# Designing a minibinder for the phosphatase-like domain of a beta-lactamase hydrolase-like protein

Target sequence: MFRTLDDGLLVSPQITTADVAEAARLGVKLIINNRPEGEEPGQPSGDEIAAAAAGHGIAYVAIPVTHAGFSMPQLDATIDAIAAAQGPILAYCRSGTRSTLLWALARAKQGDAPDDLAGKAAEAGYDLSPIRVMLDSLSAR

Starting binder, 86 residues: QDQDQKLSDKEPHFIIIYLFALLVENDVKDPEAKKELKKFLKKYPEFKFFFDFFFDLLEKNKDDKEKLEEILESMAMYADFMLYAD

The two are predicted to dock like this:
């Protein structure tokens, strides 16, 4: 199930190739894969998702986030991917949590207010409290 | 010191929290704690953002004990969350 995180940005748990077809019907133009390869047995490969996306004219980028946390290159790549998107975006990981957190960090780095980011995440069902200190610091720059 | 007892048996997340707690206990300038963090980052370079962010935050607040404790709590919350995040 795709959840609206922001205007033109959906977040989801792990997607299948059927979900890519649904994303195409919804007008998605970019899929951001935030899930490292091989986290679980039977996990669809990034290459399989990328091939399905290409079949629908959807761009694909992998920006994997491990349990070690986030990095500035991941924030910068997310900023660049969002800026270059030709339309609505779908981001995914295992549950959508890491995708939501990375989006929030990227937007805070661009100056978005942490309270607004937290509100949008909460409406999508995600809690930003674990990264609030990072959001505050990045946004205040 | 807790590091001497069990560091080899713990997840990297718990190790870095422990080392930062030592920094706070011993004034953010403790050279031995900084040395151990440097060794940790060589072994776990994927924690560089965690280190850079929280170390900078601790340095900026080194004269404010209450703020240092709040930062440690936030760091522990973040590390625990990321350990189990999906």

The target site includes a loop from Val65 to Ser71, a patch around Arg94 and Arg98, and a largely hydrophobic stretch from Ser129 to Leu138. All structures and binding outcomes here come from computation, not experiment. Each variant mutates the current lead, the best binder so far, and is compared with it.

## Helix 4 and the C-terminus

The first variant combines Y78L and M82Y in helix 4. Tyr78 hydrogen-bonds to the backbone of target Phe70 and contacts Phe70, Ile131 and Met134, while Met82 rests on target Gly69 and Phe70. The variant underperforms badly in silico. No reliable binding mode emerges, though leucine plainly lacks tyrosine's hydrogen-bonding hydroxyl.

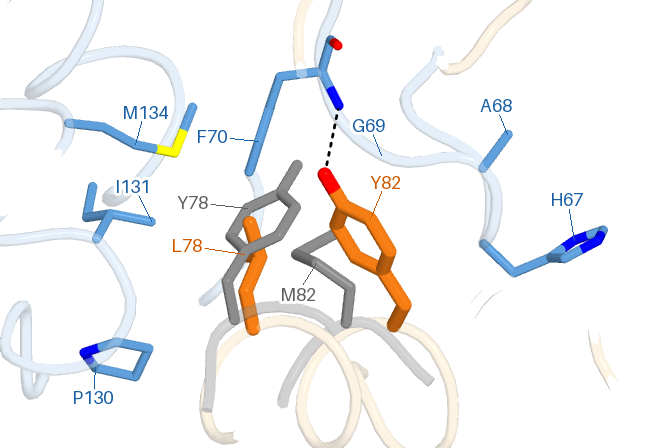
Y78L and M82Y near target Gly69, Phe70 and Met134, with old side chains gray, new ones orange and target residues blue. Throughout, dashed lines are the polar contacts of just the one model drawn; the discussion ignores those that don't recur across predictions.

Y78Q and M82P replace the same two contacts with target Phe70. This pair also underperforms by a wide margin, and its placement is uncertain. Glutamine gives up the aromatic surface, and proline may distort the helix.

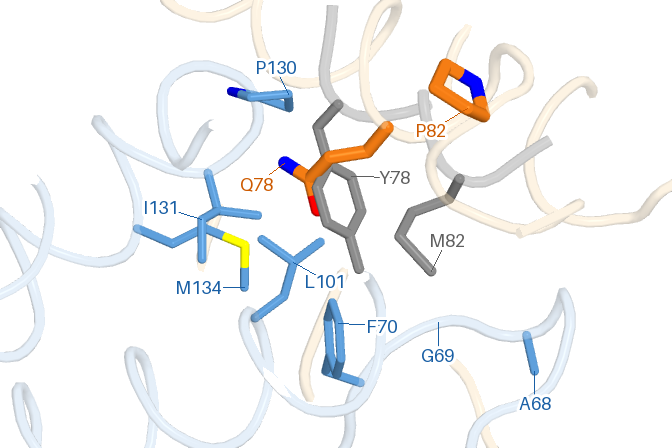
Y78Q and M82P beside target Gly69, Phe70, Ile131 and Met134.

Next, S74T alters the helix 4 serine touching target Val133, and M82H alters the methionine against target Gly69 and Phe70. In silico, the result greatly underperforms the current lead. The complex is too uncertain to interpret, but Tyr78 is intact, so keeping it is evidently not sufficient.

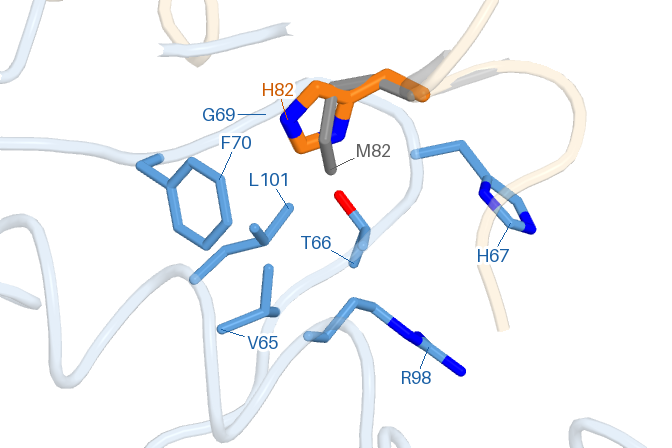
M82H with target Val65, His67, Gly69 and Phe70.

Y78H changes the tyrosine bonded to target Phe70. It comes with D86A at the C-terminus, where Asp86 forms a salt bridge with target Arg94 and backbone hydrogen bonds with Arg94, Ser95 and Arg98. The variant underperforms severely in silico, with no dependable docking. Histidine's shorter reach or the lost charge could be responsible.

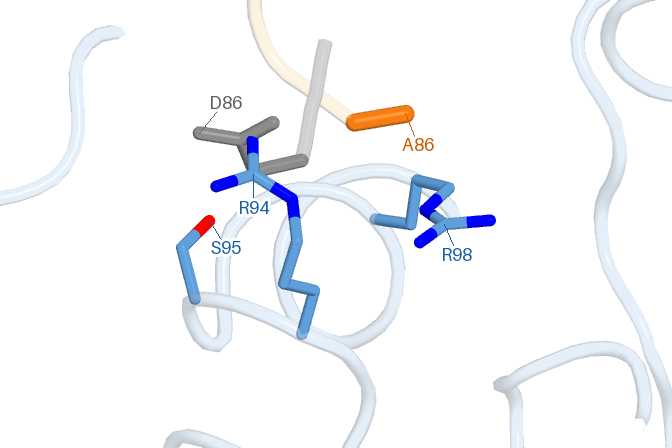
D86A near target Arg94, Ser95 and Arg98.

H13V replaces the helix 1 histidine that hydrogen-bonds to the backbone of target His67, while D86L replaces the aspartate paired with target Arg94. Together they underperform in silico. Val13 makes no lasting contact, and Leu86 lies against target His67, Thr97 and Arg98. A backbone bond to target His67 passes from binder Ala85 to Met82. The new packing apparently does not repay the lost polar contacts.

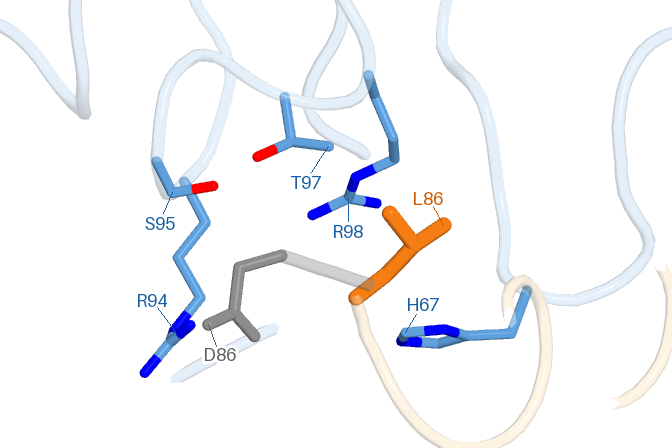
D86L among target His67, Arg94, Thr97 and Arg98.

F54Y, in helix 3, adds a hydroxyl to a ring touching target Val133 and Met134. Alongside it, Y78N and D86M change the residues bonded to target Phe70 and Arg94. The computed outcome is heavy underperformance. Without a trustworthy model of the complex, the three effects cannot be separated.

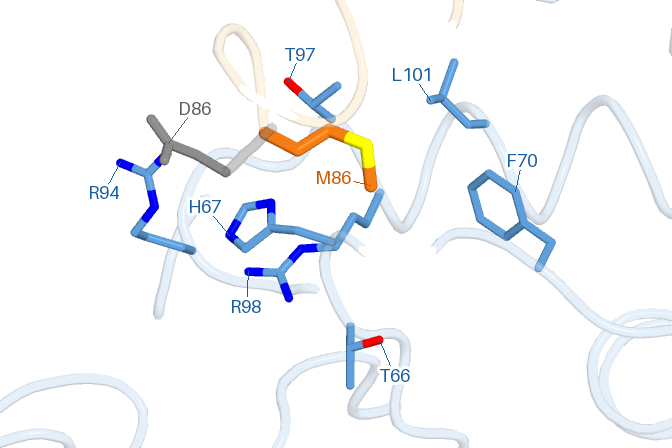
D86M near target Thr66, His67, Arg94 and Arg98.

M82F and D86M change the methionine on target Gly69 and Phe70 and the aspartate at target Arg94. This variant outperforms the starting design in silico and becomes the current lead. Phe82 keeps the old contacts and adds target Val65 and His67. Met86 touches target Thr66, His67 and Arg98 and retains a backbone bond to Arg94. Binder Met77 and Phe81 gain contact with target Ser129 and Arg98, respectively, although Ala85 loses its bond to target His67. Broader packing along the loop plausibly outweighs the lost salt bridge.

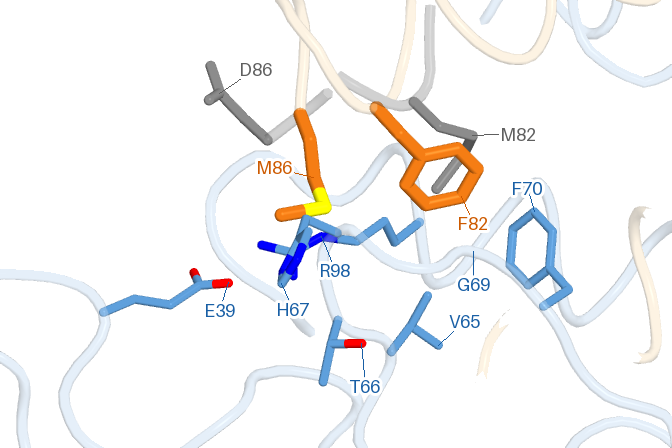
M82F and D86M against target Val65, Thr66, His67, Phe70 and Arg98.

## Helices 1 and 3 with the C-terminus

H13L removes the histidine that both touches and hydrogen-bonds to target His67, and M86A trims the side chain lying on target Thr66, His67 and Arg98. The pair underperforms the current lead in silico. Leu13 only grazes target His67, and Ala86 keeps just the backbone bond to target Arg94. Both mutations loosen contact with the same loop, which may explain the decline.

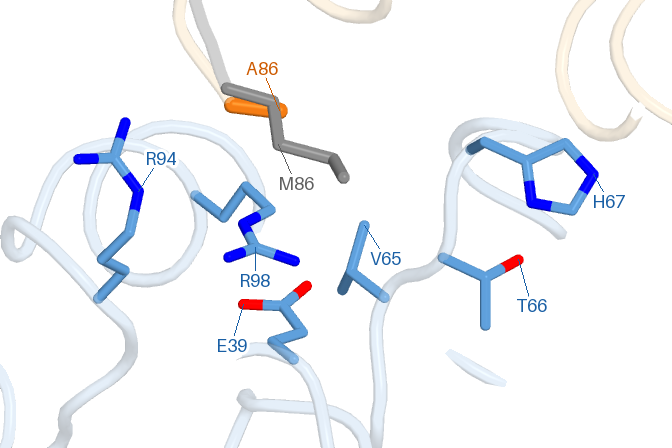
M86A beside target Thr66, His67, Arg94 and Arg98.

M86A is now paired with F53I, at a helix 3 residue contacting target Val133, Met134 and Ser137. The combination outperforms in silico, so both mutations carry forward. Ile53 retains target Met134 and Ser137, Ala86 touches target Arg98, and the binder shifts. Binder His13 trades its bond to target His67 for contact with Ala68, binder Phe14 reaches His67, and binder Glu46 moves from target Ala68 to Ser71. The smaller side chains may permit better seating, but the contacts offer no clear explanation.

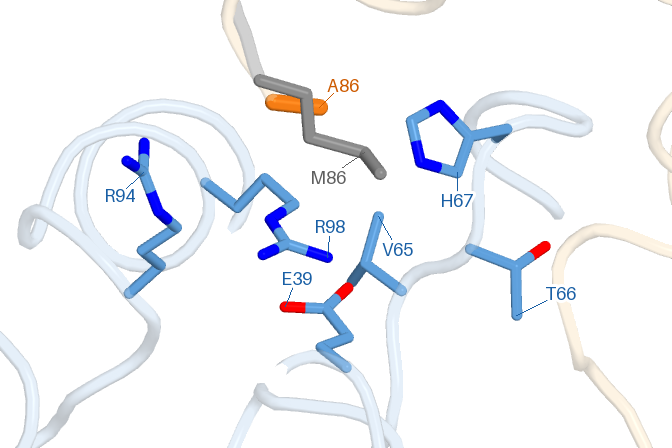
M86A with target Val65, Thr66, His67, Arg94 and Arg98.

## The central aromatics and helix 1

Y78N replaces the tyrosine spanning target Phe70, Ile131 and Met134, and A86M lengthens the residue on target Arg98. Underperformance in silico is pronounced. The binder docks differently, with Asn78 touching only target Pro130 and Met86 meeting target Phe70, Arg98 and Leu101. Since Met86 was present in an earlier lead, losing tyrosine is the likelier cause.

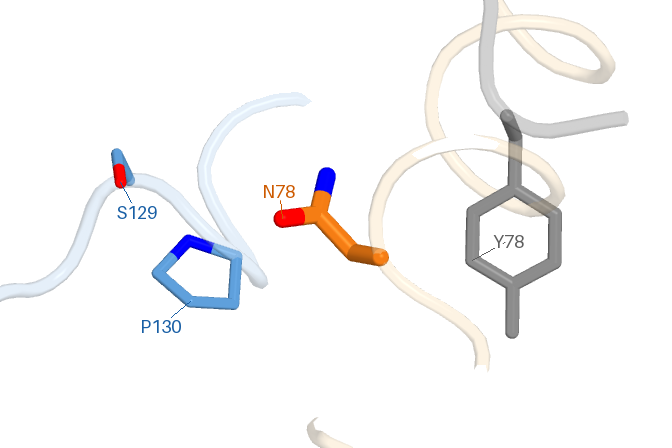
Y78N near target Ser129 and Pro130, with the old binder overlaid on the new pose.

D9Q changes a helix 1 residue with no stable target contact. It accompanies two helix 4 mutations: M77K, at the contact with target Ser129 and Pro130, and F81W, at the contact with target Thr97, Arg98, Leu101 and Pro130. The variant underperforms sharply in silico. Gln9 stays unengaged, Lys77 keeps only target Pro130, and Trp81 adds target Phe70. Lysine's charge or tryptophan's bulk may fit poorly here.

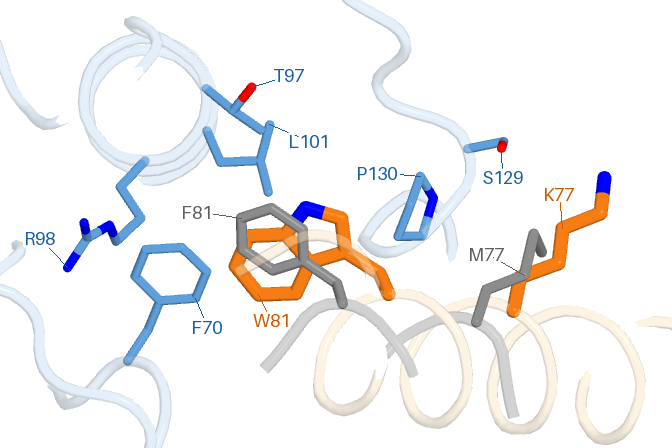
F81W and M77K with target Phe70, Arg98, Leu101, Ser129 and Pro130.

Another variant joins D9Q, at that unengaged position, to Y78N, at the hydrogen bond to target Phe70. It underperforms drastically in silico and yields no credible placement. Asparagine is probably too short and polar to bridge the surfaces that tyrosine covers.

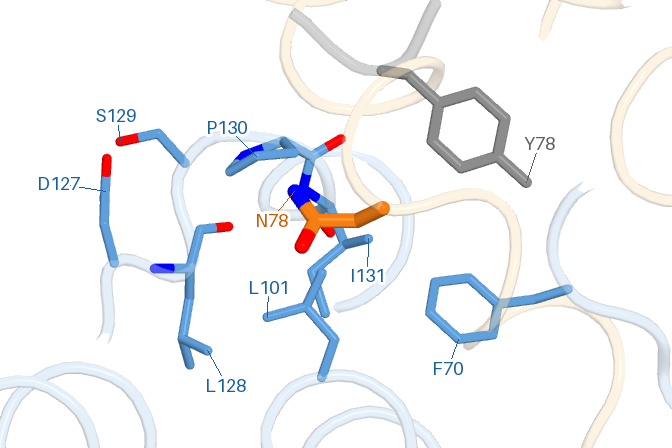
Y78N near target Phe70, Pro130 and Ile131, with the variant overlaid on the earlier design's pose.

## Helix 3 and the Met134 patch

D9Q and A21K change helix 1 residues that lack steady contacts, while F50T shrinks a helix 3 residue touching target Phe70, Ser71, Met72, Leu75, Met134 and Leu138. In silico this trio outperforms the current lead and replaces it. Thr50 touches only target Met134, but the binder shifts and its Phe49 gains target Phe70 and Ser71. Gln9 and His13 now hydrogen-bond to the backbone of target His67, while Lys21 remains free. The contacts that binder His13, Phe14 and Glu46 gained in the earlier shift disappear. Threonine may make room for this arrangement, though no single mutation can be credited.

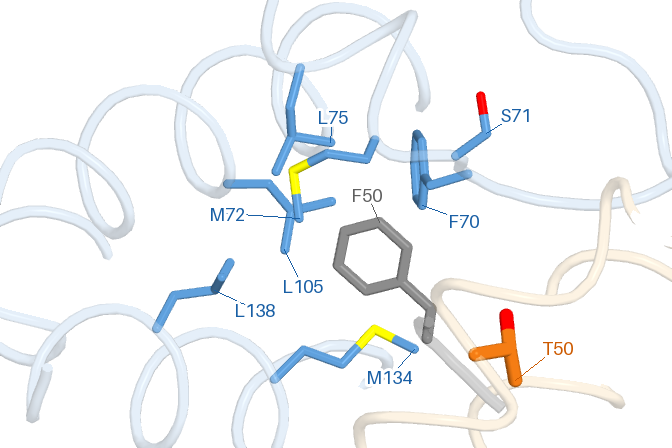
F50T facing target Phe70, Met72, Leu75, Met134 and Leu138.

F49W enlarges the ring now contacting target Phe70, Ser71, Met72, Leu75, Met134 and Leu138, and L57V shortens a helix 3 contact with target Val133. The variant underperforms in silico. Trp49 hydrogen-bonds to the backbone of target Phe70, Val57 still touches target Val133, and binder Glu46 gains a backbone bond to target Met72. However, His13 loses its bond to target His67, suggesting that the gains come at the expense of fit elsewhere.

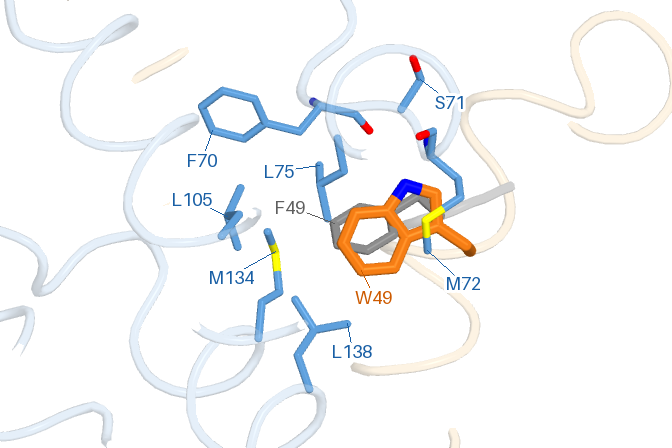
F49W among target Phe70, Ser71, Met72, Leu75 and Met134.

## The His67 loop and the Pro130 edge

H13L and M77K replace the histidine bonded to target His67 and the methionine on target Ser129 and Pro130. In silico they underperform by a long way. Leu13 disengages and Lys77 keeps only target Ser129. Binder Ile53 also loses target Ser137, and Ala86 loses its bond to target Arg94. Weakening two separate parts of the site may loosen the whole interface.

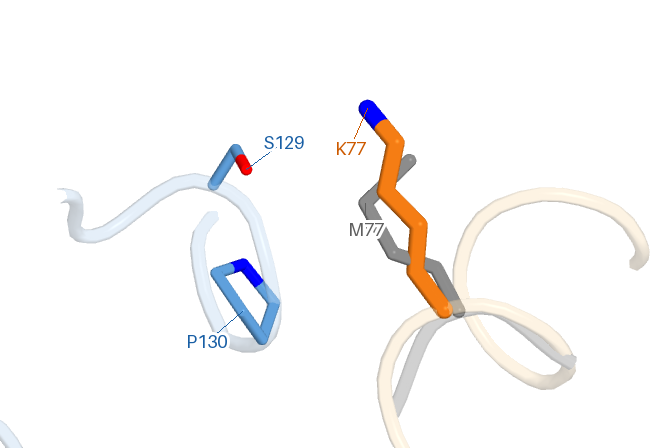
M77K beside target Ser129 and Pro130.

M77T and Y78A shorten neighboring residues that together cover target Phe70, Ser129, Pro130, Ile131 and Met134. The computed result is substantial underperformance. Thr77 retains target Pro130, while Ala78 merely brushes target Pro130 and Met134. Binder Phe81 and Phe82 find new contacts, but Thr50 loses target Met134 and Ile53 loses target Ser137. The center of the interface is probably left underfilled.

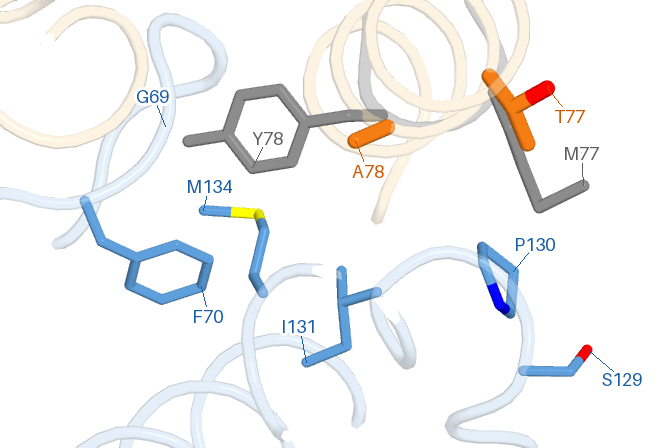
Y78A and M77T with target Phe70, Ser129, Pro130, Ile131 and Met134.

Q3K changes a helix 1 residue without target contacts, H13L replaces the hydrogen bond partner of target His67, and F54Y modifies the ring on target Val133 and Met134. This set strongly underperforms in silico. Lys3 stays free, Leu13 scarcely reaches target His67, Tyr54 keeps the old contacts, and binder Phe82 gains target Thr66. The lost bond and a hydroxyl near nonpolar residues may both contribute, but the contacts do not explain so large a drop.

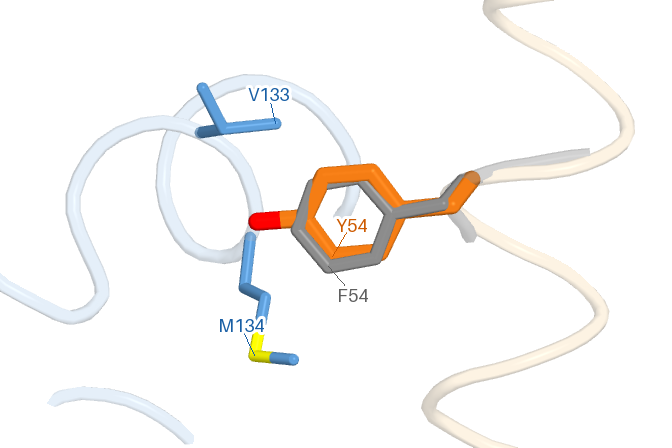
F54Y against target Val133 and Met134.

S74E, M77N and F82N alter helix 4 where it meets target Val133, the Ser129 and Pro130 edge, and the Val65 to Phe70 loop, respectively. The variant underperforms the current lead dramatically in silico. Glu74 stays on target Val133, but neither asparagine holds a contact. Binder Leu83 and Tyr84 meet the loop instead, and His13 and Tyr78 lose their hydrogen bonds. Short polar side chains seem unable to keep this helix seated.

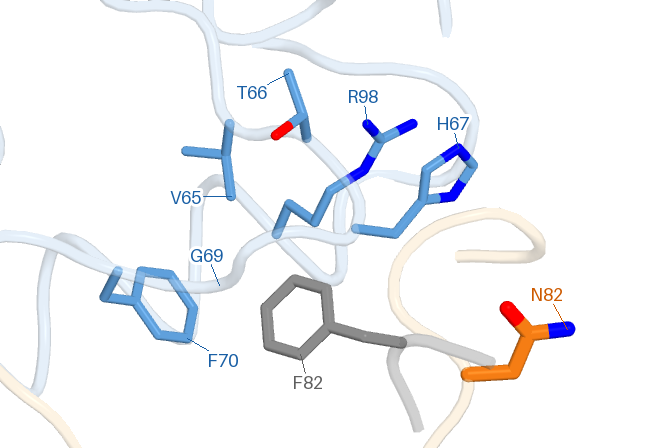
F82N near target Val65, His67, Gly69 and Phe70.

## The overall interface

The best design carries D9Q, A21K, F50T, F53I, M82F and D86A. It far outperforms the starting binder in silico, and its interface is predicted with confidence.

Final sequence: QDQDQKLSQKEPHFIIIYLFKLLVENDVKDPEAKKELKKFLKKYPEFKFTFDIFFDLLEKNKDDKEKLEEILESMAMYADFFLYAA

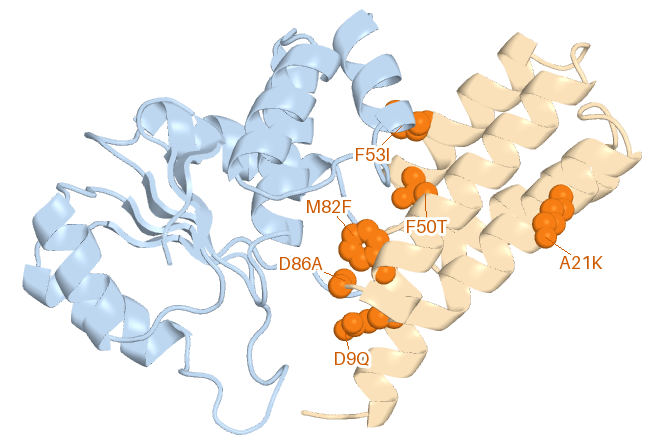
The final complex, with the target pale blue, the binder pale orange and side chains that differ from the start as orange spheres.

The predictions favor a hydrophobic, aromatic face on binder helix 4. Tyr78 bonds to the backbone of target Phe70 while covering Ile131 and Met134. Phe82 lies along the target's Val65 to Phe70 loop, Phe81 meets target Leu101 and Pro130, and Met77 covers target Ser129 and Pro130. Every variant replacing Tyr78 or Met77 underperforms heavily, although each also carries other mutations.

On binder helix 3, the models favor Phe49 against the target's Met72 and Leu75 patch, smaller Thr50 and Ile53 beside it, and Phe54 and Leu57 on target Val133. On helix 1, they favor polar Gln9 and His13, which bond to the backbone of target His67. At binder position 86, alanine suffices, with no salt bridge to target Arg94.

The predictions argue against shortening Tyr78, placing short polar residues at binder position 82, putting lysine or smaller polar residues at 77, and using aliphatic residues at 13. Added bulk is no guarantee either, as the variants with tryptophan at 49 or 81 gain contacts yet underperform in silico.